Client: My target is a thiol-disulfide isomerase/thioredoxin from Burkholderiales: MPASEPLLIACLCAAWCGTCREYEPLFDSLRSEHPGARFAWVDIEDNDEVLGPIDVENFPTLLIARGDTPLFFGTVMPHLQTLARLVQSAVDGNLPGVREAGLEGMPARIRALPSDGL

My starting nanobody is: QVQLQESGGGLVQPGGSLRLSCAASGDTSSIFMVGWYRQSPGKQRELVATIDFDGYAYHVYSVKGRFTISRENAKNAWYLQMNSLKPEDTGVYYCHALTQRGRDSWGQGTQVTVSS

How does it sit?

Consultant: All structures and binding effects here are computed predictions, not measurements. Numbering is sequential along each chain, without an antibody scheme. CDR1 and CDR2 cover the target helix bearing Q81, T82 and R85. CDR3 pairs with the target strand at F73, while framework residues Y37 and L47 rest against target H79.

Client: The binder's M33, in CDR1, packs against target T82 and R85. What does M33E do to the strength of the complex?

Consultant: It greatly strengthens it in the prediction, so this mutant becomes the template for further mutations. E33 hydrogen-bonds to T82, whose hydroxyl probably suits a carboxylate better than methionine. Binder Y37 also gains a hydrogen bond to target H79, and binder W106 meets target M77.

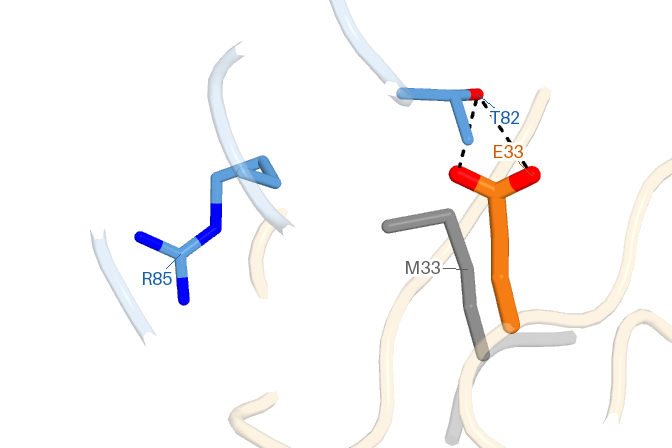
M33E beside target T82 and R85, with the old side chain gray, the new one orange and target residues blue. Only one of the repeated predictions is pictured each time, with dashes for its possible hydrogen bonds; a bond that most other predictions lack is treated as absent in the text.

Client: Y58, in CDR2, lies against target Q81. Is Y58D predicted to strengthen or weaken binding?

Consultant: Predicted to strengthen it, and the template now includes D58. The Q81 contact persists, so contacts don't explain the gain; extra negative charge near target R85 may help.

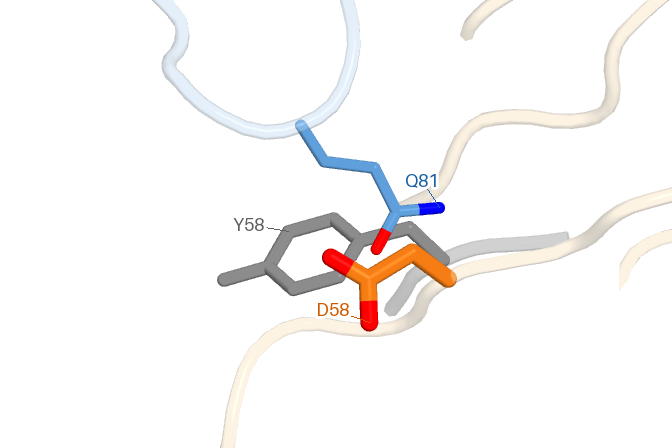
Y58D with target Q81.

Client: In CDR3, Q100 hydrogen-bonds to the target backbone at L71, F73 and P96, and R101 touches target V98. Sort Q100M with R101Y: stronger binder, weaker binder or no change?

Consultant: A much weaker predicted binder, so the template stays. M100 only grazes target L95 and P96, Y101 leans on P96, and the nanobody shifts, loosening F32's hold on the helix. Lost anchoring may contribute, but neither mutation is isolated.

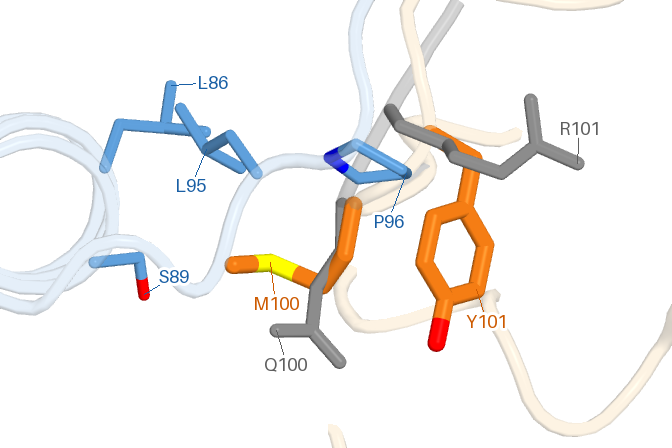
Q100M and R101Y near target L86, S89, L95 and P96, with the old binder overlaid on the new pose.

Client: Y56 in CDR2 rests on target R85, and L98 in CDR3 on target F72 and V76. What do Y56P and L98I together do to the complex?

Consultant: They sharply weaken it in the model and are dropped. P56 has no lasting target contact. I98 additionally reaches target M77 and T82, but the binder moves and its Y37 leaves target H79. Either proline's constrained backbone or isoleucine's branching could disturb the fit.

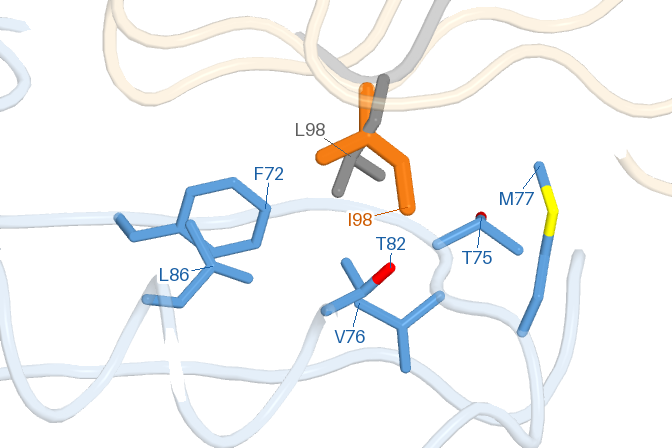
L98I among target F72, V76, M77 and T82.

Client: F53, in CDR2, touches target S89. Is F53N predicted to strengthen or weaken binding?

Consultant: Neither; predicted binding stays about the same, as does the template. N53 makes no consistent contact, while binder F32 picks up S89, which may make the ring at 53 dispensable.

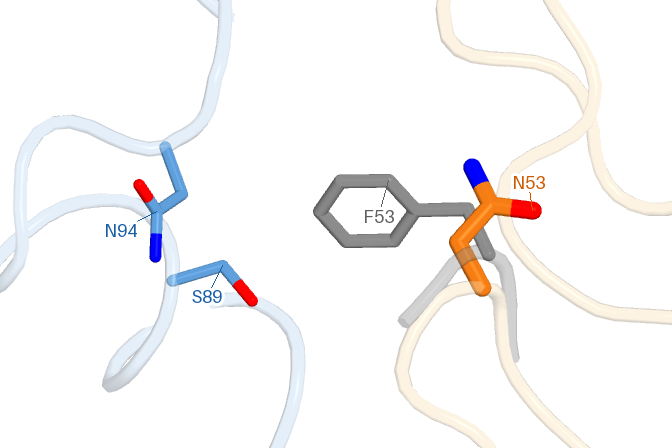
F53N near target S89 and N94.

Client: Back to L98, against target F72 and V76. Is L98M a stronger binder, a weaker binder or no change?

Consultant: A weaker binder, by prediction, so leucine stays. M98 keeps both contacts and adds target T82, so lost contacts aren't the explanation. Leucine may simply fit this hydrophobic patch better than a longer, more flexible chain.

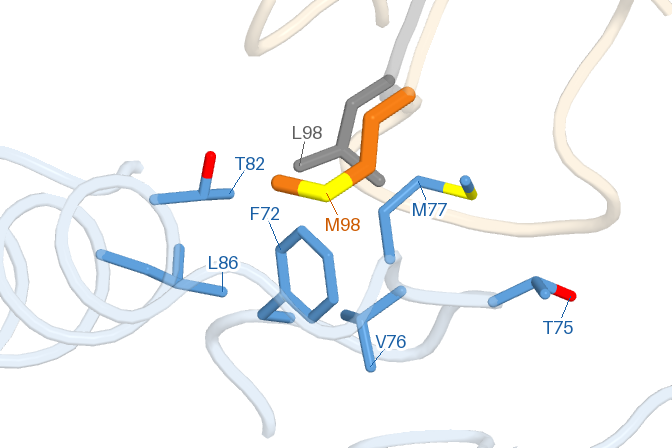
L98M with target F72, V76 and T82.

Client: In the template, CDR2's D54 forms a salt bridge with target R85. What does D54N do to the complex?

Consultant: It weakens the modeled binding, so D54 remains. The neutral amide loses the bridge and only brushes target S89. Binder D58 now pairs with R85, apparently without compensating. Since the shapes are so similar, charge probably matters here.

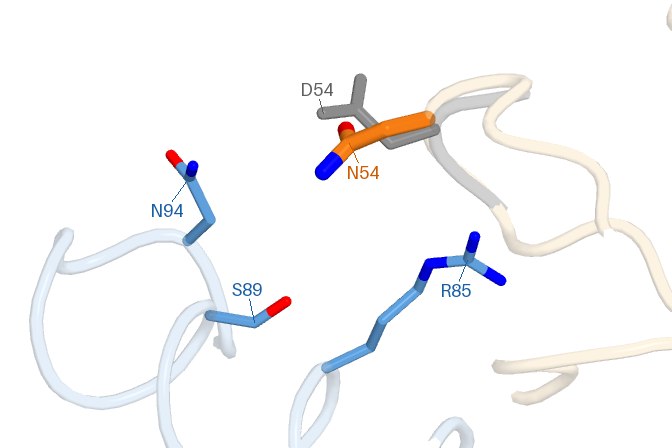
D54N near target R85, S89 and N94.

Client: D104, in CDR3, just skims target T75 and M77. Is D104T predicted to strengthen or weaken binding?

Consultant: Neither, and the template is unchanged. T104 merely skims T75; both short side chains probably contribute little.

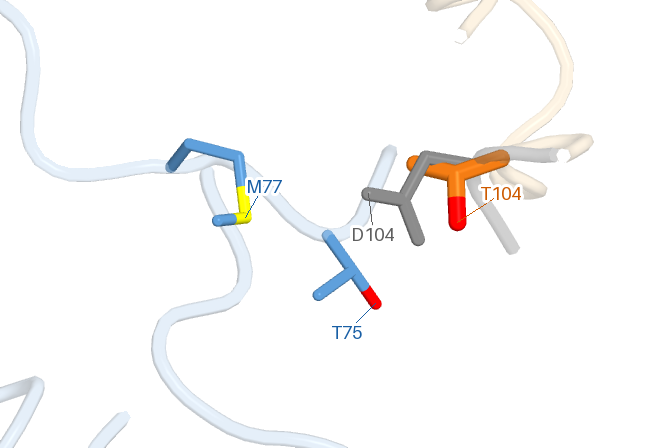
D104T beside target T75 and M77.

Client: Y56 lies against target R85. Which bin does Y56L fall into: stronger, weaker or no change?

Consultant: Weaker, as computed, so tyrosine stays. L56 hydrogen-bonds to R85 through its backbone. The arginine gains binder E33 and T50 as partners but loses its bridge to D54. A flat ring may support its guanidinium group better than leucine does.

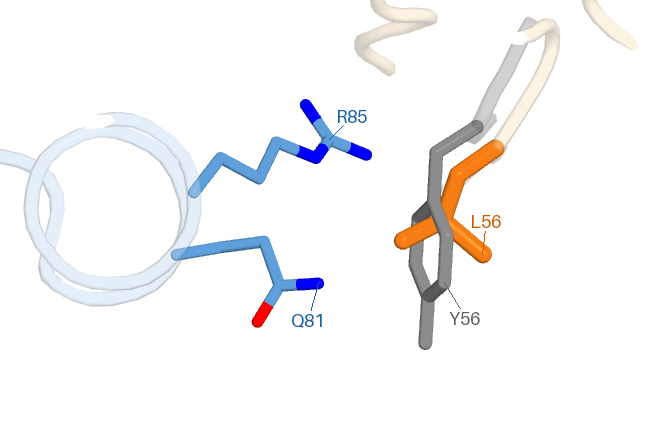
Y56L with target Q81 and R85.

Client: G102, in CDR3, makes backbone hydrogen bonds with target F73 and T75. What does G102D do to the complex?

Consultant: It is expected to weaken it and isn't kept. Both bonds disappear, leaving D102 in faint contact with T75. A side chain probably hinders the close approach to this strand that glycine allows.

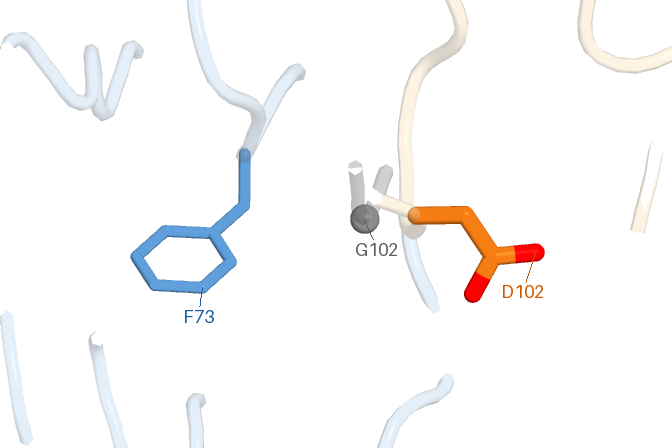
G102D beside target F73.

Client: In CDR2, D52 forms a salt bridge with target R85, and D58 touches target Q81. Is D52T with D58K predicted to strengthen or weaken binding?

Consultant: Predicted to weaken it greatly, so both aspartates stay. T52 touches R85 without a bridge, and K58 still meets Q81. Removing two negative charges and adding a positive one near the arginine is plausibly costly, though the shares can't be separated.

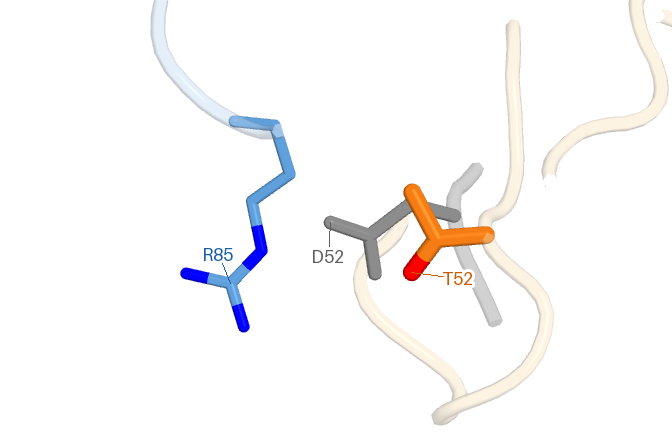
D52T with target R85.

Client: Now D52S with Q100T, where D52 pairs with target R85 and Q100 bonds to the target backbone at L71, F73 and P96. Stronger, weaker or no change?

Consultant: A far weaker predicted binder; the template holds. S52 hardly reaches R85. T100 keeps the F73 bond and trades the other two for one to target G97. As with D52T, the missing salt bridge is a suspect, but again a second mutation clouds the reading.

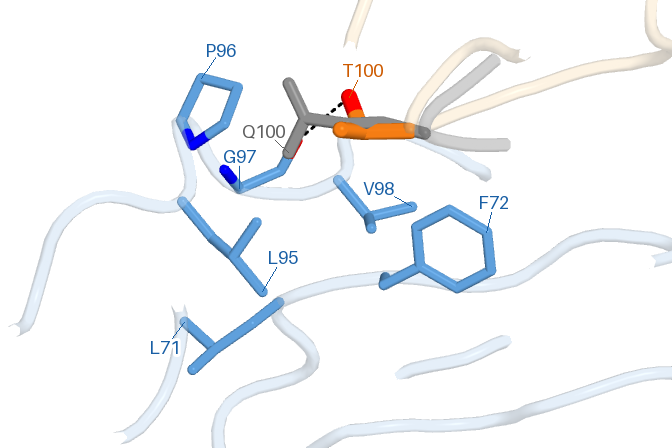
Q100T among target L71, F72, P96 and G97.

Client: Y56 packs against target R85, and G102 pairs with target F73 and T75. What do Y56K and G102E do to the complex?

Consultant: They substantially weaken predicted binding and are discarded. K56 bonds to R85 through its backbone, and D54's bridge is lost. E102 still bonds to F73 and T75 and reaches the backbone of target E57, but binder Q100 loses its F73 bond. Lysine may repel the arginine, and glutamate may distort the strand pairing.

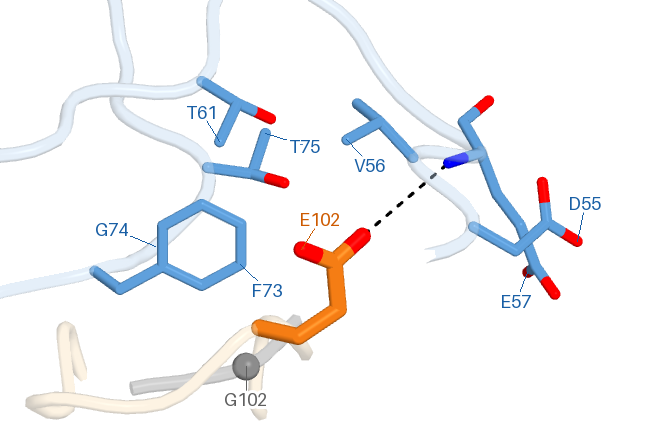
G102E near target E57, F73, G74 and T75.

Client: D58 touches target Q81, while Q100 packs against target F72 and P96 alongside its hydrogen bonds. Is D58T with Q100Y predicted to strengthen or weaken binding?

Consultant: Predicted to weaken it, so neither is adopted. T58 keeps Q81. Y100 adds packing with target L95 and retains the F73 bond, but loses those to L71 and P96. The cost could come from the lost charge, the bulky ring or both.

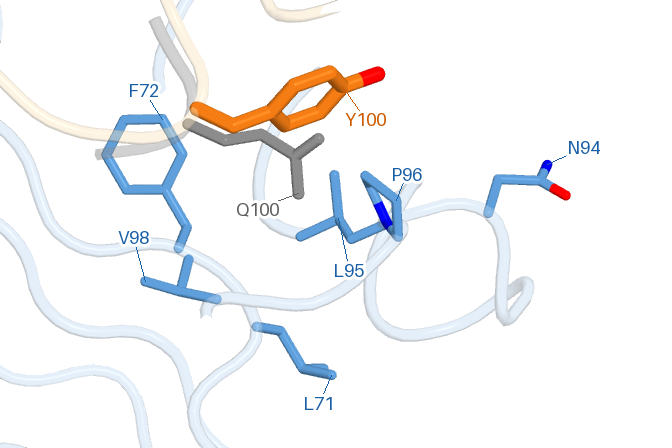
Q100Y among target L71, F72, L95 and P96.

Client: Take Q100V with D104M. Q100 has those bonds to target L71, F73 and P96, and D104 skims target T75 and M77. Stronger, weaker or no change?

Consultant: A stronger predicted binder, and the new template. V100 only packs against P96, and binder G102 loses its F73 bond, but M104 settles over target T75, V76 and M77. That hydrophobic cover may outweigh the lost hydrogen bonds, though neither mutation can be credited alone.

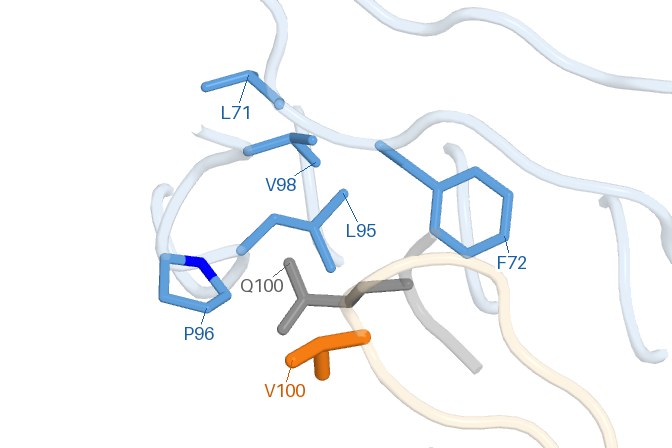
Q100V near target L71, F72 and P96.

Client: In CDR2, Y56 rests on target R85, and A57 grazes target Q81. What do Y56H and A57T do to the complex?

Consultant: Nothing notable in the prediction, so the template stands. H56 bonds to R85 through its backbone, and T57 scarcely touches it. As with Y56L, R85 swaps binder D54 for E33 and T50, so that swap isn't always costly. Keeping a flat ring may help, or T57 may compensate.

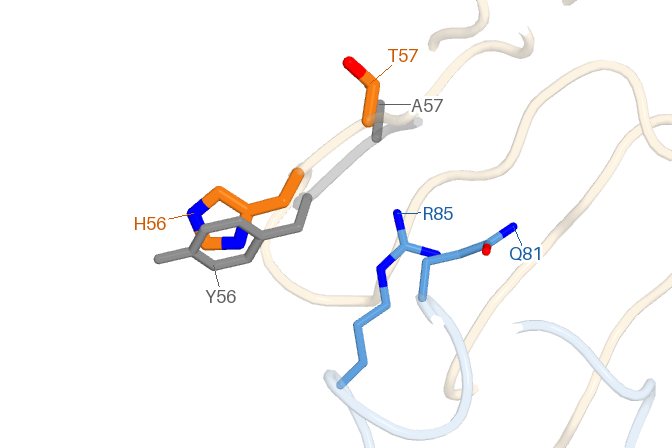
Y56H and A57T with target Q81 and R85.

Client: Which design is best overall?

Consultant: The one carrying M33E, Y58D, Q100V and D104M, with a confidently modeled interface and far stronger predicted binding than the start: QVQLQESGGGLVQPGGSLRLSCAASGDTSSIFEVGWYRQSPGKQRELVATIDFDGYADHVYSVKGRFTISRENAKNAWYLQMNSLKPEDTGVYYCHALTVRGRMSWGQGTQVTVSS

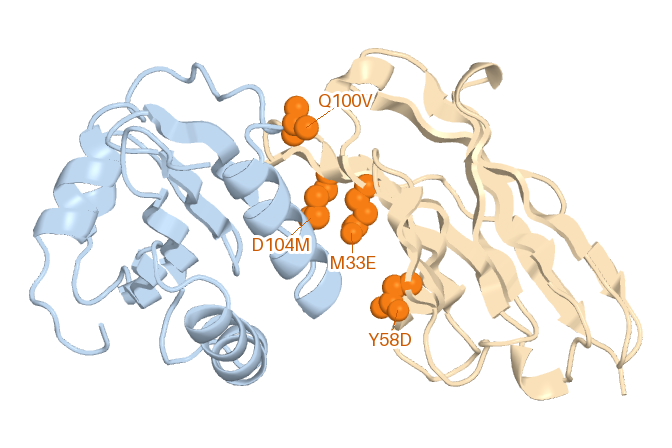
The final complex, with the target pale blue, the binder pale orange and the changed side chains as orange spheres.

Client: So what does this target want from a binder?

Consultant: Along the target helix, the predictions favor acidic partners: binder E33 bonding to T82, D52 and D54 pairing with R85, and D58 beside Q81. They also favor a flat ring at binder 56, beside the arginine.

Around target F72, V76 and M77, they favor hydrophobic cover, with leucine at binder 98 and methionine at 104, the latter in company with valine at 100. Binder F32 on the helix, Y37 and L47 at target H79, and W106 at target M77 persist, although their alternatives are unexplored. Position 53 looks tolerant.

They argue against removing acids or adding lysine near target R85, and against replacing the binder's G102 with an acidic residue, though the lysine evidence comes only from double mutants. Extra contacts alone are no guarantee of stronger predicted binding.